A nanobody against Laribacter hongkongensis lumazine synthase

The target is 6,7-dimethyl-8-ribityllumazine synthase from Laribacter hongkongensis.

Target sequence: MNPDIVNLESNLNGEGLRIGVVMARFNLPVCEGLRDACLDELLALGVEPTDITFVTVPGALEIPLALQAMAQNEDDSYDALVALGAVIRGETYHFELVSNEAGAALTRVGLDFDIPVANGVLTCDTDEQAEARMAEKGRDCARCAVEMANLQKAFYD

Starting nanobody, numbered sequentially: QVKLEESGGGLVQAGGSLRLSCAASERPDRTLFMAWFRQAPGAEREFVAVILWFSGTTYYADSVKGRFTISRDNAKVTVYLQMNNLKREDTAVYFCAVLLLGDYTVLTLRNFYWGQGTQVTVSS

The predicted pose of the binder on its target:
């Protein structure tokens, strides 16, 4: 290893991080699987229970506005945000609209408010696909939120 | 609005056991997890244990692993802390806490609530 090279390893230590989570209620069984895995992983990474806020909204299109409200909250600032939702093609003809608009809005919130937003909105063709992926996706979102929060702190501190 | 009622604290000899309980005045379907924290005199509050309400998964502070067990009664929205092999370092006020489902219609999105605490004293 060259001793002059700065090596920034991923940091999955959740201690001291304040995390906000918004979950959609549409496709509820999948969203509950995402929720359980995400909360489980946040706690496993060391995020303290007191540092988690969890809110639900009707559907995936409502997640970005709730996250924006969290990002703008002057009384309770967050280190990272998580979106949890499921959009399944076989249930509506609006699949592409919801998937694209939700994803774009989540990215915009993160960039506009300079806060990591982990995108846990599953977009799948079938219920079976979503159910097979919900646990891993929920865990990955928790890891993404913690890692990105720590990365951002490393640049700003 | 949310009321948490802790009980089961008291004086116990080192090596002994106590069981704390905490009932929340809340609906089971709105509860995400319940937790125990403690605060020794002159110290900051520290995490002890948490149980995720729907899955039943538990996490513990390293200092209590193997000695303390958190459990729940879903229907009563009640959490328990079984404390075995108590040490003098476990002396503290123990606080129950709950995280509830929030929504974006409230002025604040904070939905973590605390009980008043119950004293646990471990003597030699």
């Amino acid at each position: 290893m060259n001793p002059d090279i700065v090596n920034l390893e991923s940091n999955l230590n959740g201690e001291g991080l304040r995390i906000g989570v918004v979950m959609a209620r549409f496709n509820l069984p999948v969203c509950e699987g995402l929720r359980d895995a995400c909360l489980d992983e946040l706690l496993a990474l060391g995020v303290e229970p007191t540092d988690i806020t969890f809110v639900t909204v009707p559907g995936a299109l409502e997640i970005p506005l709730a996250l924006q409200a969290m990002a703008q909250n002057e009384d309770d600032s967050y280190d990272a945000l998580v979106a949890l939702g499921a959009v399944i093609r076989g249930e509506t003809y609006h699949f592409e609209l919801v998937s694209n608009e939700a994803g774009a809005a989540l990215t915009r919130v993160g960039l506009d408010f300079d806060i990591p937003v982990a995108n846990g909105v599953l977009t799948c063709d079938t219920d079976e696909q979503a159910e097979a992926r919900m646990a891993e996706k929920g865990r990955d979102c928790a890891r993404c939120a913690v890692e990105m929060a720590n990365l951002q702190k490393a640049f700003y501190d | 609005q949310v009321k948490l009622e802790e009980s089961g604290g008291g004086l116990v000899q080192a090596g002994g056991s106590l069981r704390l309980s905490c009932a929340a005045s809340e609906r089971p379907d709105r509860t995400l997890f319940m937790a125990w924290f403690r605060q020794a005199p002159g110290a900051e509050r520290e995490f002890v244990a948490v149980i995720l309400w729907f899955s039943g998964t538990t996490y513990y502070a390293d200092s209590v692993k193997g000695r303390f067990t958190i459990s729940r009664d879903n229907a009563k929205v009640t959490v328990y802390l079984q404390m075995n092999n108590l040490k003098r370092e476990d002396t503290a006020v123990y606080f129950c806490a709950v995280l509830l489902l929030g929504d974006y219609t409230v002025l604040t999105l904070r939905n973590f609530y605390w009980g008043q605490g119950t004293q646990v004293t471990v003597s030699s």

All structures and binding outcomes here are computed predictions, not measurements.

Round 1. Alanine in place of the nanobody's Asp103 and tyrosine in place of Phe112, both in CDR3, leave the prediction level with the starting design, which remains the baseline. Asp103 only grazes target Val55, and alanine finds no stable partner. Tyr112 still rests on target Pro49 and Thr50, adding a hydrogen bond to the Pro49 backbone. The pose shifts, gaining packing on target Leu43 and Asp40 but losing the backbone hydrogen bond between binder Gly102 and target Phe54.

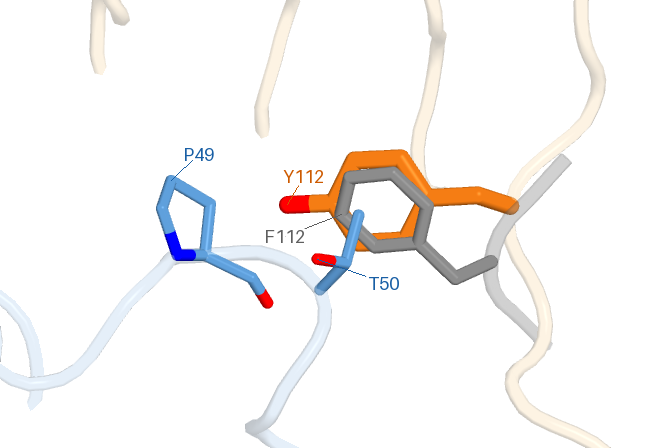
Tyrosine (orange) in place of Phe112 (gray), with target Pro49 and Thr50 in blue. These views use one predicted model apiece and draw its polar contacts as dashes; only those that persist from model to model count as bonds in the text.

Round 2. Tyrosine in place of the binder's Phe54, in CDR2, comes out behind in the prediction. The ring keeps its contact with Arg35 on a target helix and also reaches Asp36, while binder Gly102 switches its hydrogen bond from target Phe54 to Thr56. These contacts do not clearly explain the setback.

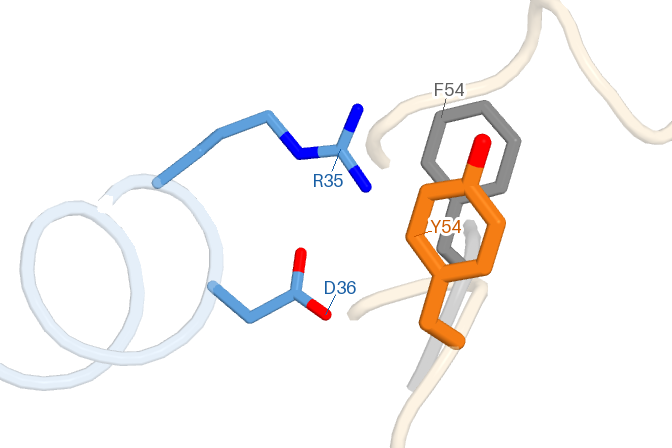
Tyrosine in place of binder Phe54, beside target Arg35 and Asp36.

Round 3. With glutamate in place of Tyr59 in CDR2 and lysine in place of Arg110 in CDR3, the design comes out far behind, with no reliable pose. In the baseline, Tyr59 hydrogen-bonds to target Asp40 and lies against Leu43 and Ala44, while Arg110 forms a salt bridge with target Asp76. Repulsion between glutamate and Asp40 is plausible, though neither mutation is isolated.

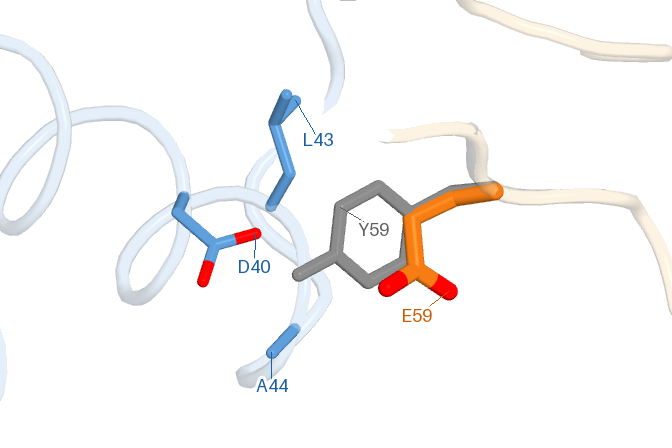
Glutamate in place of Tyr59, overlaid on the baseline pose near target Asp40, Leu43 and Ala44.

Round 4. Arginine in place of Tyr59 ties with the baseline and is not kept. A salt bridge replaces the hydrogen bonds to target Asp40, and the long side chain still covers Leu43 and Ala44, apparently an even exchange.

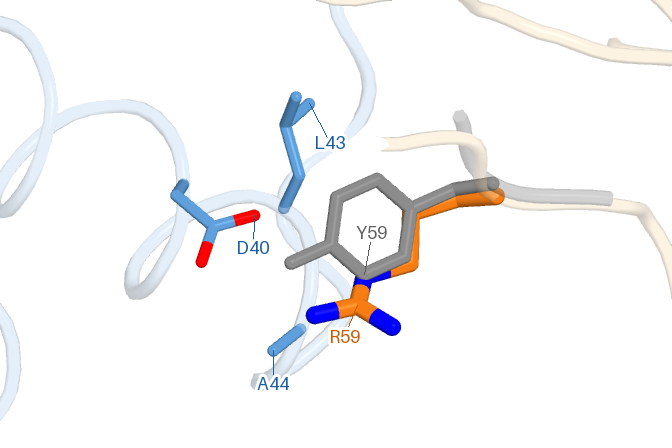
Arginine in place of Tyr59, with target Asp40, Leu43 and Ala44.

Round 5. Lysine in place of Tyr59 also comes out level, so tyrosine stays. Lysine retains only the contact with target Leu43, and binder Gly102 loses its backbone bond, while binder Thr57 settles against target Asp40. The tyrosine's hydrogen bonds therefore seem dispensable.

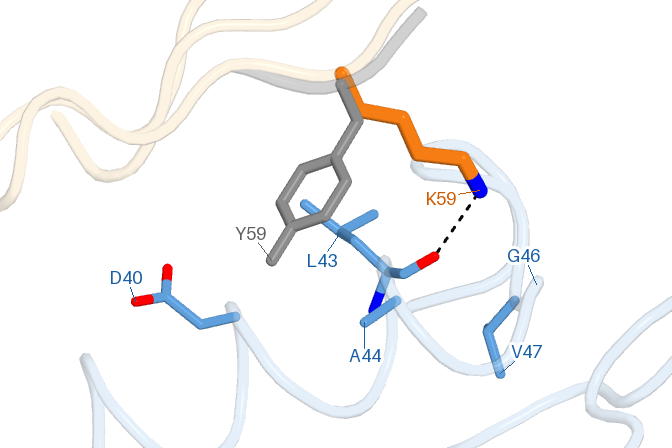
Lysine in place of Tyr59, near target Asp40, Leu43 and Ala44.

Round 6. Phenylalanine in place of Leu52 in CDR2 and asparagine in place of Tyr104 in CDR3 put the design far behind in the prediction. Leu52 nestles against target Leu39, Asp40 and Leu43, whereas Tyr104 only brushes target Thr56, Val57 and Pro58. The variant cannot be placed with confidence. A rigid ring may crowd the helix, but the loss of Tyr104 could also matter.

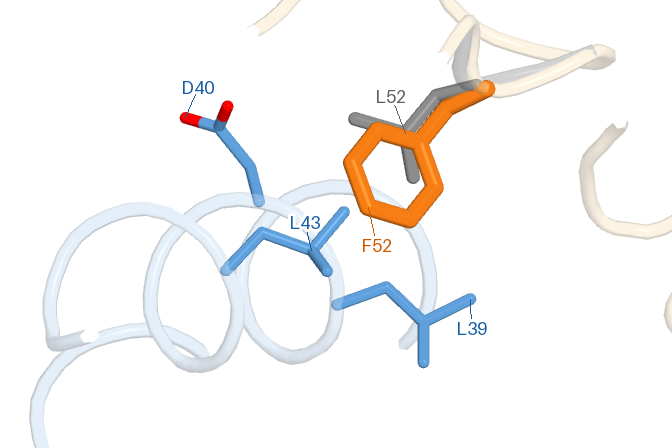
Phenylalanine in place of Leu52, overlaid on the baseline pose near target Leu39, Asp40 and Leu43.

Round 7. Isoleucine in place of Leu52 and phenylalanine in place of Tyr59 make little difference, and the baseline stands. Both side chains touch the same helix residues as before, though phenylalanine cannot hydrogen-bond to target Asp40. Preserving size and hydrophobic packing appears sufficient here.

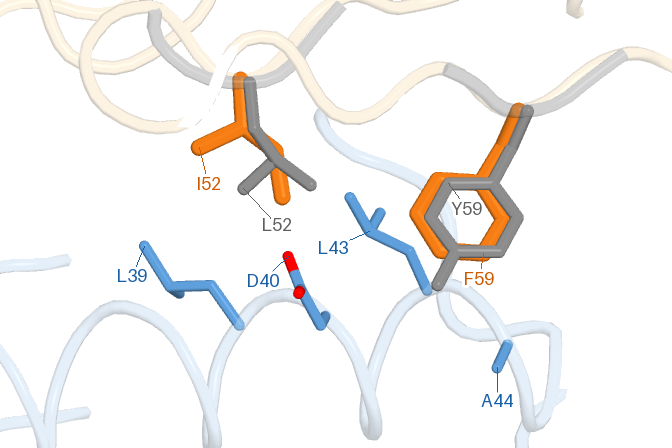
Isoleucine in place of Leu52 and phenylalanine in place of Tyr59, with target Leu39, Asp40, Leu43 and Ala44.

Round 8. Phenylalanine in place of Val50, in CDR2, comes out far behind. Valine sits against Pro49 in a target loop, and this mutation alone leaves no dependable pose. The likely reason is too little room for an aromatic ring.

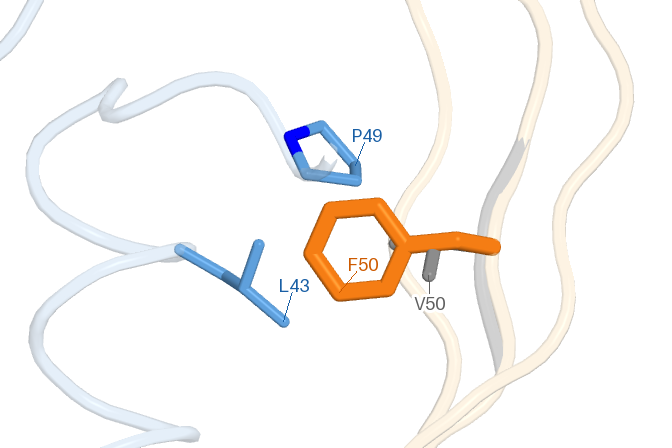
Phenylalanine in place of Val50, overlaid on the baseline pose near target Leu43 and Pro49.

Round 9. Isoleucine in place of Val50, together with leucine in place of Tyr59, falls far behind in the prediction. The pose is too uncertain to assign new contacts. Even one extra carbon may crowd target Pro49, or leucine may fit poorly where tyrosine spans target Asp40, Leu43 and Ala44.

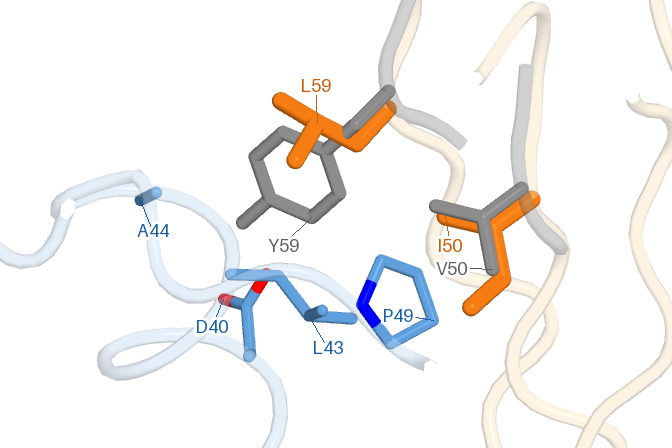
Isoleucine in place of Val50 and leucine in place of Tyr59, with target Asp40, Leu43, Ala44 and Pro49.

Round 10. With methionine in place of Tyr59 and lysine in place of Tyr104, the design lands far behind and lacks a trustworthy pose. Methionine offers target Asp40 neither a ring nor a positive charge, unlike the tolerated replacements. However, both variants lacking Tyr104 fare badly, so its light contact may matter.

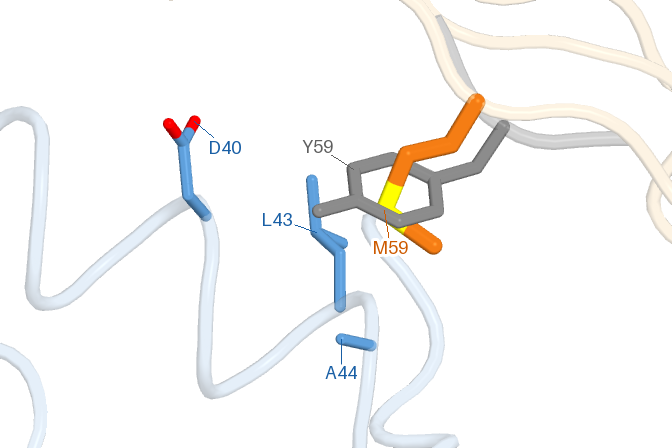
Methionine in place of Tyr59, with target Asp40, Leu43 and Ala44.

Round 11. Serine in place of binder Phe54 and arginine in place of Ser55 come out ahead in the prediction and enter the baseline. Ser54 trades packing on target Arg35 for a hydrogen bond to Asp36. Where Ser55 has no lasting contact, arginine lies along target Asp36 and forms a salt bridge with Asp40. Binder Thr57 also gains a hydrogen bond to Asp40, though Leu52 loses touch with target Leu43. Polar and positive groups seem to suit this acidic helix face, with credit going to the pair.

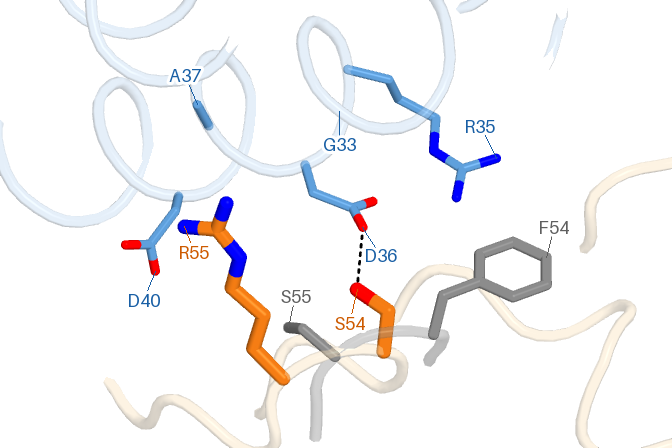
Serine in place of Phe54 and arginine in place of Ser55, with target Arg35, Asp36 and Asp40.

Round 12. Leucine in place of Tyr59 and isoleucine in place of Leu107 come out far behind the new baseline, with no convincing pose. Leu107, in CDR3, has no regular target partner, whereas Tyr59 engages target Asp40, Leu43 and Ala44. Suspicion falls on Leu59, now shared by two large setbacks, although it is not tested alone.

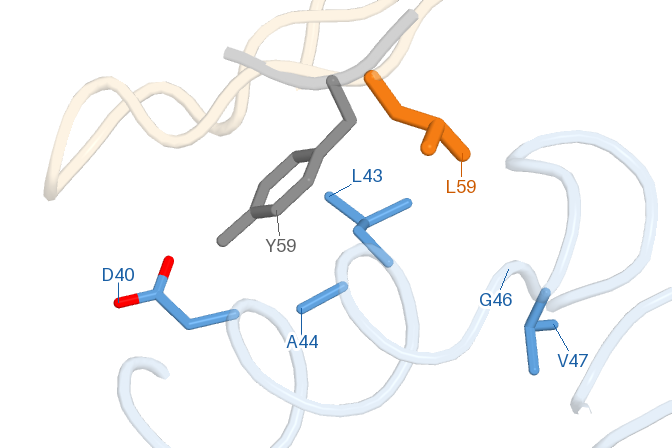
Leucine in place of Tyr59, near target Asp40, Leu43 and Ala44.

Round 13. Arginine in place of Leu109 and lysine in place of Arg110 leave the prediction about unchanged and are not adopted. Leu109 only skims the target, while Arg109 lies against target Arg18 and takes over the salt bridge to Asp76 as Lys110 disengages. Relocating the bridge apparently gains nothing.

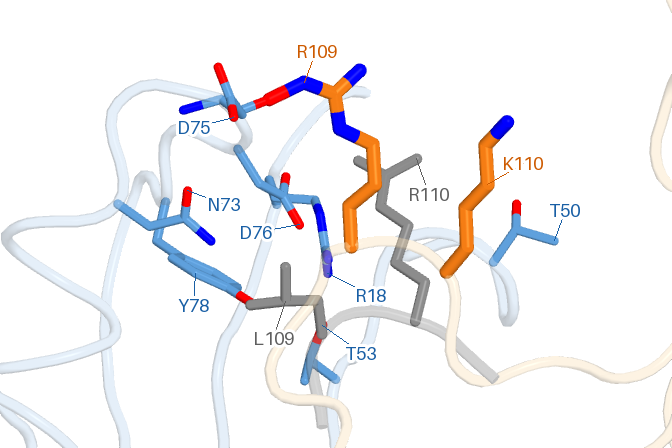
Arginine in place of Leu109 and lysine in place of Arg110, near target Arg18 and Asp76.

Round 14. Tyrosine in place of Ala35 in CDR1 and phenylalanine in place of Val50 send the design far behind. Ala35 just reaches target Pro49, and Val50 meets both Leu43 and Pro49. No reliable pose emerges with the two rings, consistent with the crowding inferred in round 8.

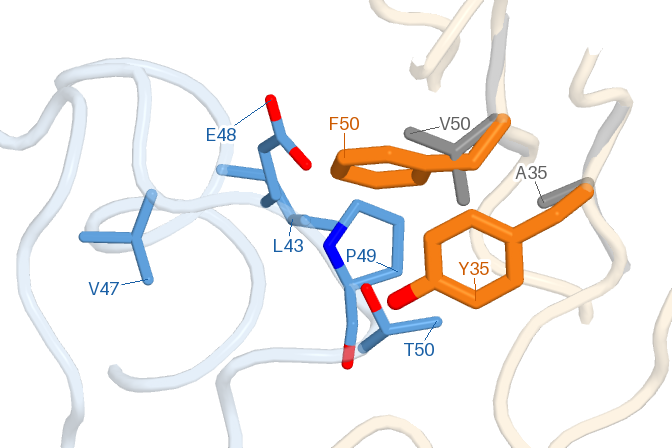
Tyrosine in place of Ala35 and phenylalanine in place of Val50, overlaid on the baseline pose near target Leu43 and Pro49.

Round 15. Tryptophan in place of Phe112 comes out far ahead in the prediction and is carried forward. It rests on the same target residues, Pro49 and Thr50, while binder Leu52 gains a contact with target Asp36. The broader ring may cover the loop more fully than phenylalanine or tyrosine, though the contacts alone do not explain so large a gain.

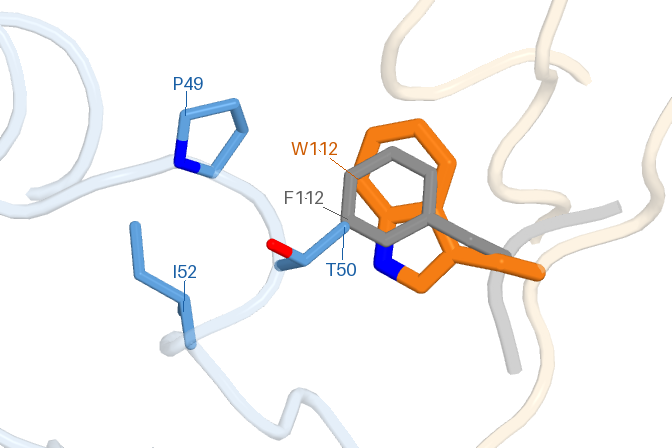
Tryptophan in place of Phe112, with target Pro49, Thr50 and Ile52.

Round 16. Glutamine in place of Asn111, in CDR3, draws level with the baseline and is set aside. Neither amide holds a consistent target contact in this background, and a new contact between framework Phe47 and target Glu48 brings no evident benefit.

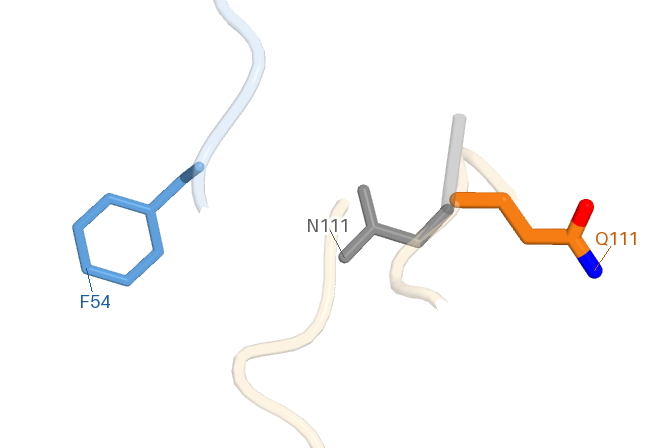
Glutamine in place of Asn111, near target Phe54.

Round 17. With serine in place of Thr57 and glutamate in place of Leu109, the design comes out ahead, and both are kept. Ser57 preserves the hydrogen bond to target Asp40 without threonine's packing. Glu109 exchanges leucine's glancing contacts for packing on target Thr50, despite the nearby negative charge of Asp51. Binder Leu32 and Phe33 lose contacts with the target strand, but Thr105 and Leu107 gain backbone hydrogen bonds to its Thr56 and Phe54, respectively. Binder Arg110 also no longer sits near target Arg18. The strand pairing may explain the gain, which cannot be assigned to either mutation.

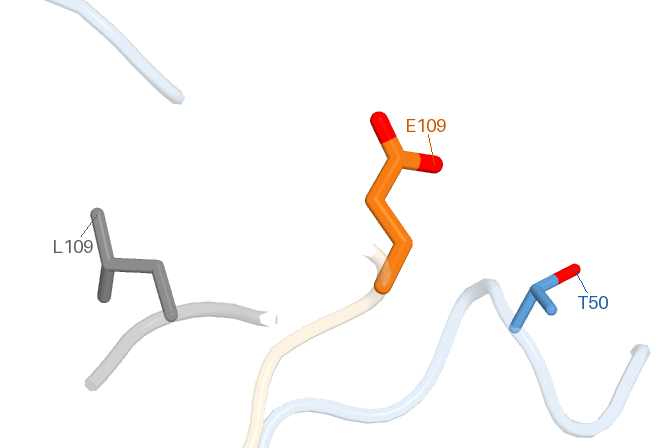
Glutamate in place of Leu109 near target Thr50, with the previous binder overlaid on the new pose.

The best design is that of round 17, combining Ser54, Arg55, Ser57, Glu109 and Trp112. It comes out far ahead of the start, with a confidently predicted interface.

Final sequence: QVKLEESGGGLVQAGGSLRLSCAASERPDRTLFMAWFRQAPGAEREFVAVILWSRGSTYYADSVKGRFTISRDNAKVTVYLQMNNLKREDTAVYFCAVLLLGDYTVLTERNWYWGQGTQVTVSS

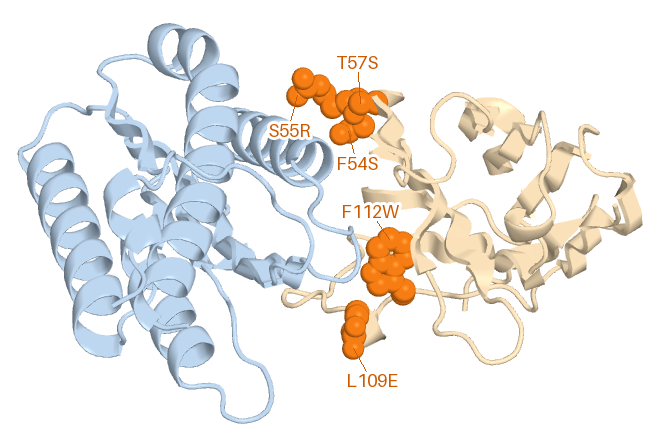
The final complex, with the target pale blue, the binder pale orange and side chains that differ from the start as orange spheres.

The predictions favor a binder that engages three parts of this target. At the Pro49 and Thr50 loop, they prefer tryptophan at binder position 112, the clearest single gain, alongside the binder's Phe33, Phe37, Phe47 and small Val50. On the helix, they favor polar and positive partners for target Asp36 and Asp40, supplied by Ser54, Arg55 and Ser57. Nearby, binder position 52 accepts leucine or isoleucine, and position 59 accepts tyrosine, phenylalanine, arginine or lysine. Along the target strand from Phe54 to Thr56, the best model pairs the CDR3 backbone through positions 105 and 107.

The predictions disfavor phenylalanine at binder position 50 and tyrosine at 54. On the weaker evidence of paired mutations, they also argue against isoleucine at 50, phenylalanine at 52, replacing Tyr104, and glutamate, leucine or methionine at 59.